Scientist: The target is a bacterial AtuA-like ferredoxin-fold domain-containing protein: MKLIDICYYRSGDKGDISNIGLMAKTEKAYEIIKREVTPERIKSHFKGWVKGDVIIYPMDNLQSLEIMLYKALGGGATKTLRIDQTGKAMGNALVKMEIEVDESEL

The starting minibinder is: NFIDASEKTVKLIIRLAKEGKEDELMELLRKLRDKYPKEELKYILRLQFHKIIMELAEEGEAENKELIEKIERKYNEVAQ

All structures and binding changes here are computed by a predictive model rather than measured.

In the first round, what does tyrosine in place of the binder's Asn76 do?

Colleague: Asn76, on helix 4, rests against target Met59 and hydrogen-bonds to the backbone of Asp60 and Asn61. The substitution is predicted to be severely damaging. No reliable pose emerges, perhaps because the ring cannot fit where the small amide does.

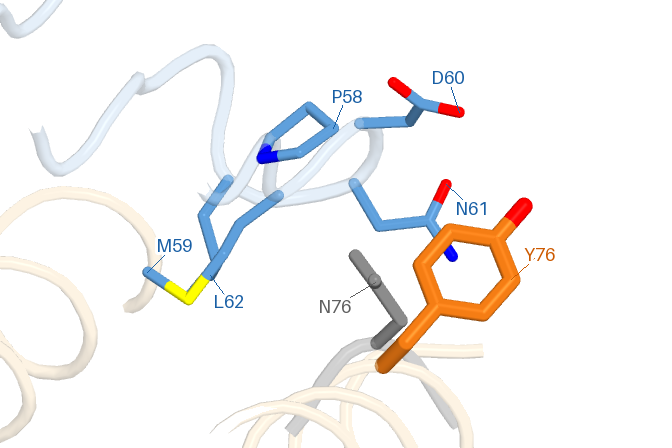
Tyrosine (orange) in place of Asn76 (gray), overlaid on the earlier pose, with target residues Pro58 to Leu62 (blue). In every panel, a dashed line is a polar contact in that particular model; the discussion ignores those that don't recur across predictions.

Scientist: And aspartate in place of His50?

Colleague: His50, on helix 3, touches target Arg10 and Ser11 and hydrogen-bonds to Asn19 and Glu66. The variant underperforms badly in silico. Its placement is uncertain, but losing the ring and bringing negative charge toward Glu66 could both hurt.

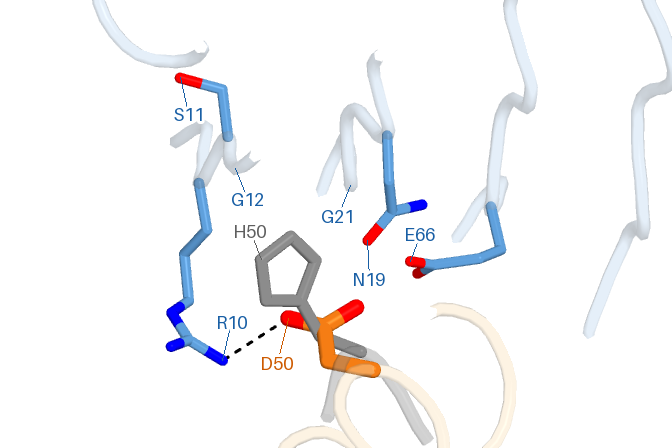
Aspartate in place of His50, with target Arg10, Asn19 and Glu66.

Scientist: What about tyrosine in place of Ala62, with tryptophan in place of Ile68?

Colleague: Both sit on helix 4, where Ala62 makes no lasting contact and Ile68 leans on target Tyr57. The pair is predicted to be very damaging. The complex is left ill-defined, possibly through crowding by either large ring.

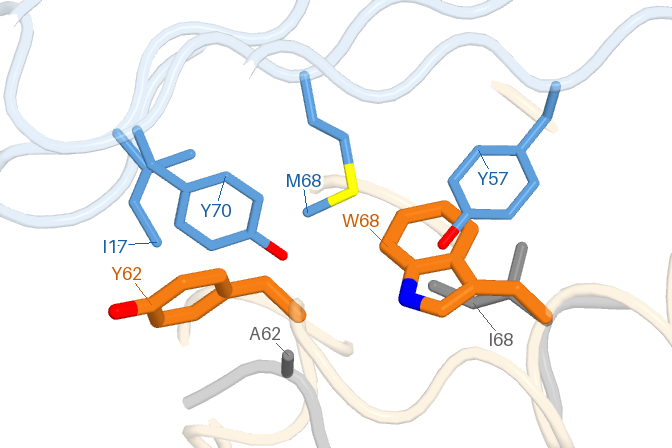
Tyrosine in place of Ala62 and tryptophan in place of Ile68, overlaid on the earlier pose, with target Tyr57 and Tyr70.

Scientist: Alanine in place of Ile68, and glutamine in place of Ala79?

Colleague: Ile68 meets target Tyr57, while Ala79, further along helix 4, nestles against target Asn61 and Leu62. In silico, this greatly underperforms the incumbent, still the starting design. Without a dependable pose, lost packing at 68 and excess bulk at 79 are both plausible causes.

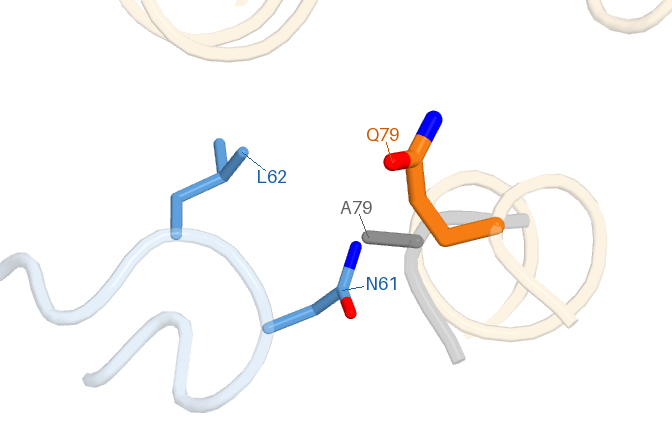
Glutamine in place of Ala79, with target Asn61 and Leu62.

Scientist: How about lysine in place of Tyr43, with aspartate in place of Asn76?

Colleague: Tyr43, on helix 3, only grazes target Arg10, and Asn76 holds the target backbone at Asp60 and Asn61. This round is predicted to be advantageous, so both substitutions carry forward. Asp76 keeps those hydrogen bonds, probably because it is shaped like asparagine. Lys43 has no stable partner, and binder Tyr75 leaves target Leu62. These contacts don't explain the gain, and neither substitution can be credited alone.

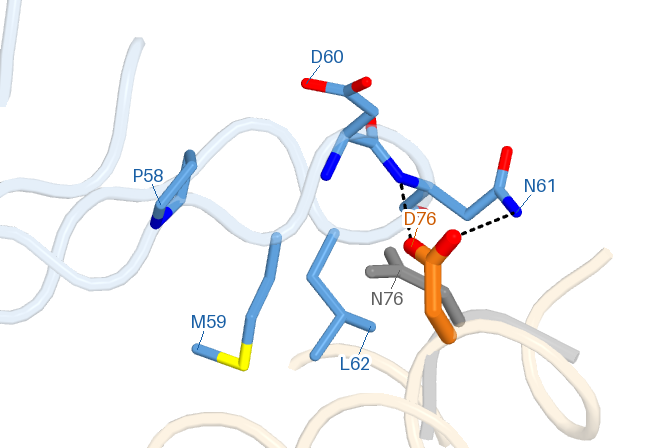
Aspartate in place of Asn76, with target Met59, Asp60 and Asn61.

Scientist: What happens with glutamate in place of Lys42?

Colleague: Lys42, on helix 3, lies against target Leu62 and hydrogen-bonds to Gln63. Reversing its charge is predicted to be highly damaging. No convincing pose results, though an acid may be unwelcome along the stretch carrying target Asp60.

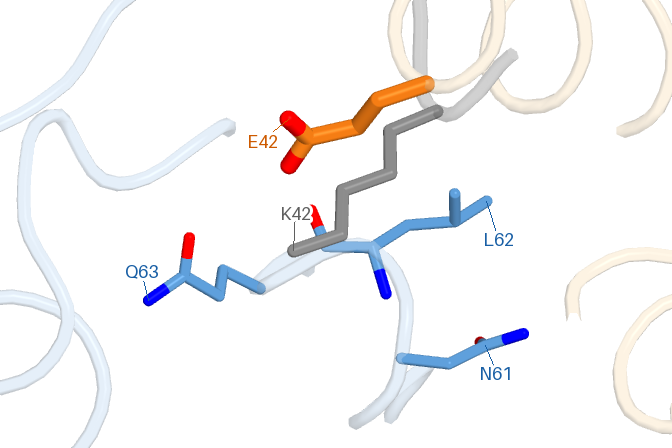
Glutamate in place of Lys42, with target Asn61, Leu62 and Gln63.

Scientist: And leucine in place of Met54?

Colleague: Met54, on helix 3, touches only target Gly12. Leucine outperforms it in silico and joins the incumbent. It keeps that contact and adds target Asp13, Lys14 and Asn19, suggesting that a compact, branched side chain fits this surface more snugly.

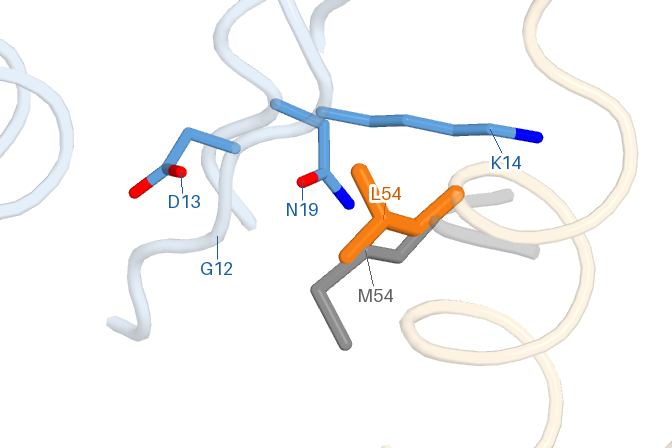
Leucine in place of Met54, with target Gly12, Asp13, Lys14 and Asn19.

Scientist: Methionine in place of Leu45, together with tryptophan in place of His50?

Colleague: Leu45, on helix 3, covers target Leu62, and His50 bonds to target Asn19 and Glu66. The combination underperforms by a wide margin in silico. The binder cannot be placed reliably. Tryptophan may be too large for histidine's polar niche, although methionine could share the blame.

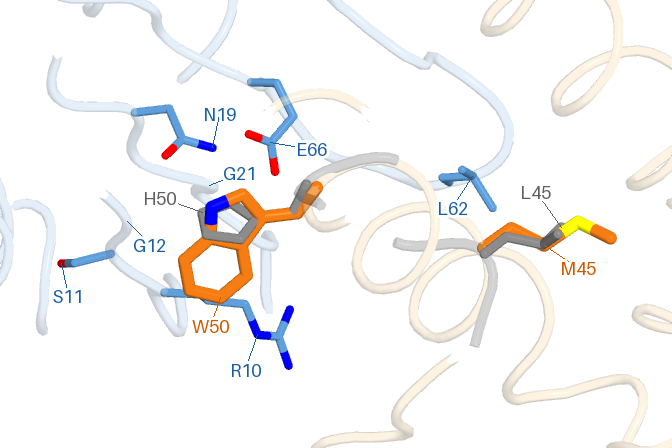
Tryptophan in place of His50 and methionine in place of Leu45, overlaid on the earlier pose, with target Asn19, Leu62 and Glu66.

Scientist: What of threonine in place of Lys42, and arginine in place of Phe49?

Colleague: Lys42 touches target Leu62, while Phe49, also on helix 3, sits among target Tyr57, Met59 and Glu66. The pair is predicted to be damaging. Thr42 hardly reaches its partner. Arg49 still lies along target Tyr57 and Met59 and bonds to the former's backbone, but loses Glu66. Poorer packing at either position could be responsible.

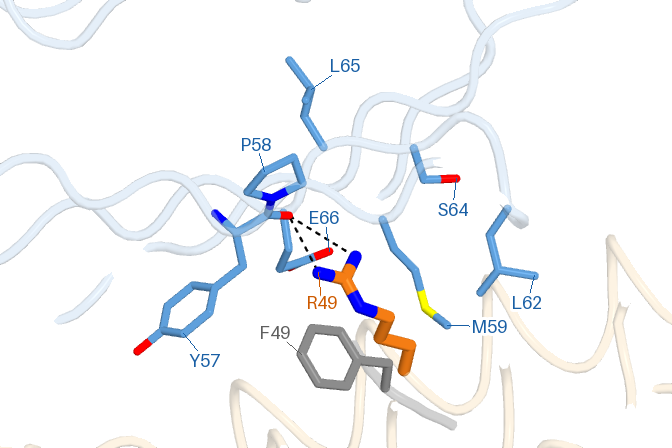
Arginine in place of Phe49, with target Tyr57, Met59 and Glu66.

Scientist: Next, methionine in place of Gly60, with leucine in place of Ala79?

Colleague: Gly60, in a binder loop, brushes target Tyr70, and Ala79 meets target Asn61 and Leu62. This variant underperforms in silico. Met60 finds no consistent partner, and Leu79 retains only target Leu62. The loop may need glycine's flexibility, or position 79 may have little room.

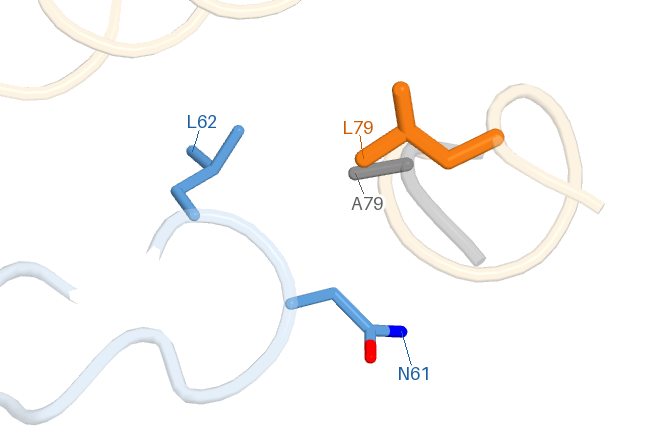
Leucine in place of Ala79, with target Asn61 and Leu62.

Scientist: How does asparagine in place of Phe49 fare?

Colleague: The ring spans target Tyr57, Met59 and Glu66, and this replacement is predicted to be strongly damaging. Asn49 only skims the latter two, while binder His50 loses its backbone hydrogen bond to target Asn19 and its packing against Glu66. A small polar group probably underfills the site and unsettles its neighbour.

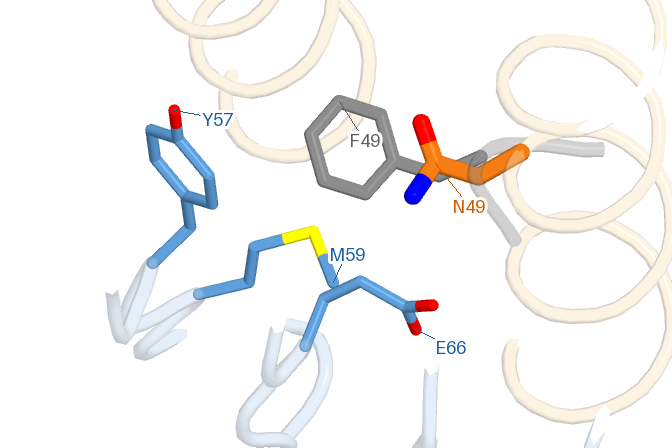
Asparagine in place of Phe49, with target Tyr57, Met59 and Glu66.

Scientist: Glutamine in place of Arg46, plus proline in place of Glu69?

Colleague: Arg46, on helix 3, contacts target Met23, Leu62 and Ser64, and bonds to the Leu62 backbone. Glu69, on helix 4, touches target Tyr57. In silico, the result underperforms sharply. Gln46 keeps only target Met23, and Pro69 makes no persistent contact. Proline may also distort its helix, but the two effects cannot be separated.

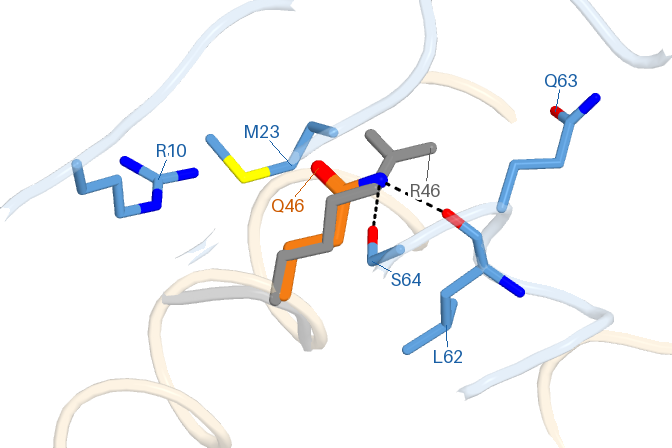
Glutamine in place of Arg46, with target Met23, Leu62 and Ser64.

Scientist: And phenylalanine in place of Arg46, with arginine in place of Glu72?

Colleague: Arg46 has those same three partners, and Glu72, on helix 4, rests on target Met59. The pair outperforms the incumbent in silico, and both are kept. Phe46 gives up target Leu62 but spreads across Arg10, Gly21, Leu22, Met23 and Ser64. Arg72 lies along target Tyr57 and Met59 and hydrogen-bonds to the Pro58 backbone. Binder His50 also gains bonds to the target backbone at Ser11 and Gly12, though some contacts elsewhere lapse. Either the ring's coverage or arginine's reach might supply the benefit.

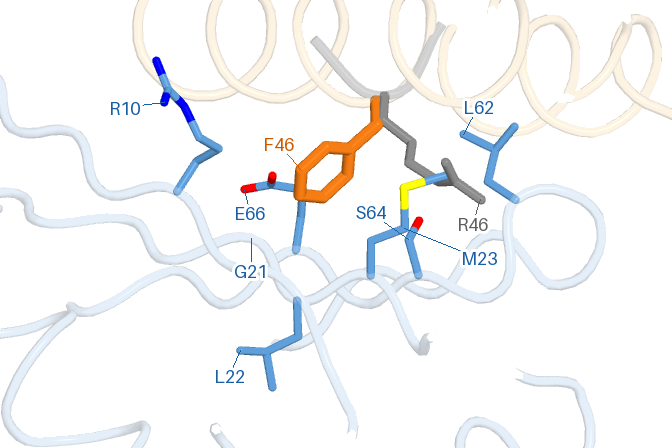
Phenylalanine in place of Arg46, with target Arg10, Gly21, Leu22, Met23 and Ser64.

Scientist: What about glycine in place of Asp4, and methionine in place of Gln80?

Colleague: These occupy loops at opposite ends of the binder, and only Gln80 has a steady partner, target Asn61. The substitutions are predicted to be tolerated, with no real change, so the incumbent stays. Gly4 remains unengaged and Met80 makes only glancing contact there, suggesting that neither position contributes much.

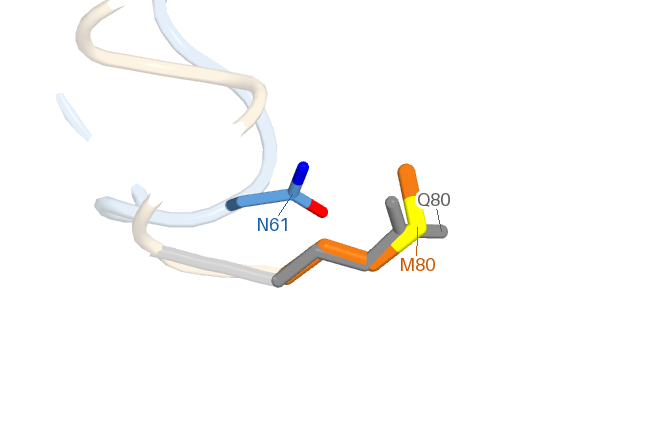
Methionine in place of Gln80, with target Asn61.

Scientist: What if arginine returns in place of Phe46?

Colleague: Phe46 covers target Arg10, Gly21 through Met23, and Ser64. The reversal is predicted to be tolerated, coming out about level, and phenylalanine stays. Arg46 recovers its earlier contacts, including the bond to the target's Leu62 backbone, which may offset losing the ring. Since this variant retains Arg72, that residue probably accounts for much of the pair's earlier gain.

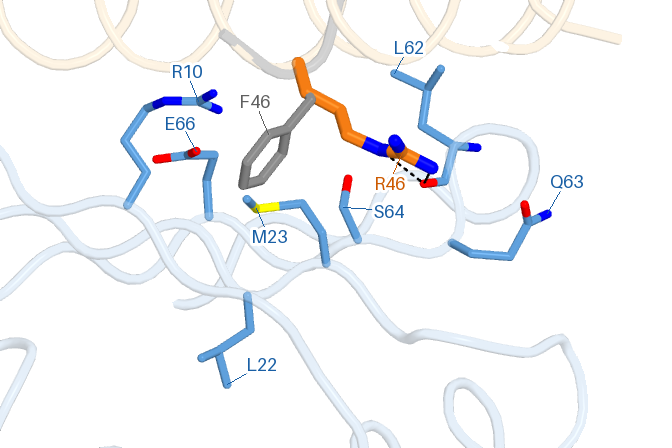
Arginine in place of Phe46, with target Met23, Leu62 and Ser64.

Scientist: Valine in place of Ile53, with alanine in place of Glu58?

Colleague: On helix 3, Ile53 meets target Tyr57, Glu66 and Met68, while Glu58 touches target Lys14. This round neither outperforms nor underperforms in silico, leaving the incumbent unchanged. Both smaller residues keep the same partners, so the trimmed atoms seem dispensable.

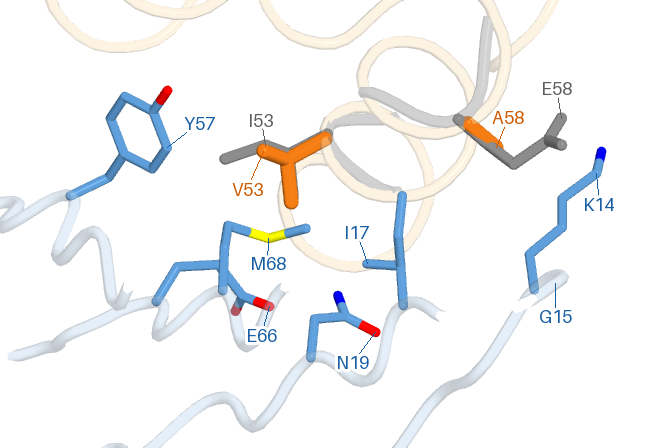
Valine in place of Ile53 and alanine in place of Glu58, with target Lys14, Tyr57, Glu66 and Met68.

Scientist: Which design comes out best overall?

Colleague: The one carrying Lys43, Phe46, Leu54, Arg72 and Asp76, which far outperforms the start in silico: NFIDASEKTVKLIIRLAKEGKEDELMELLRKLRDKYPKEELKKILFLQFHKIILELAEEGEAENKELIEKIRRKYDEVAQ

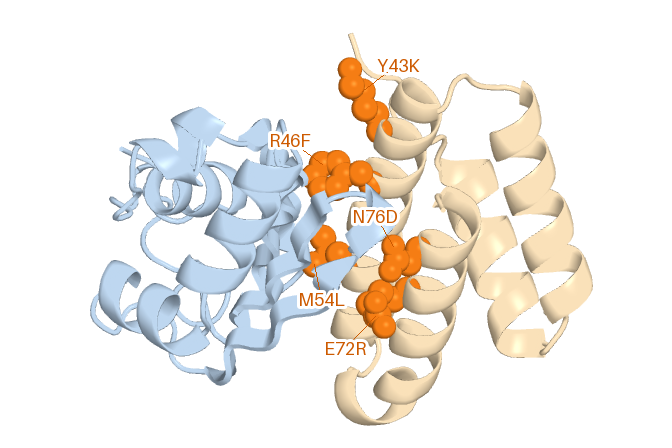
The final complex, with the target pale blue, the binder pale orange and the substituted side chains as orange spheres.

Scientist: So what does this target want from a binder?

Colleague: The predictions favor helices 3 and 4 lying across the target's strands and its Asp60 to Leu62 segment. On helix 3, they favor histidine at 50 for hydrogen bonds to target Asn19 and Glu66, phenylalanine at 49 against target Met59, and leucine at 54 beside target Gly12 to Lys14. Position 46 accepts phenylalanine or arginine, and 53 appears to accept isoleucine or valine. On helix 4, they favor arginine at 72 and a short polar residue at 76, both bonding to the target backbone.

They argue against acids at binder positions 42 and 50, a small polar residue at 49, and a bulky ring at 76. Less certainly, because these substitutions come in pairs, they favor keeping Gly60, Ile68 and the small Ala79, and avoiding tryptophan at 50 and proline at 69.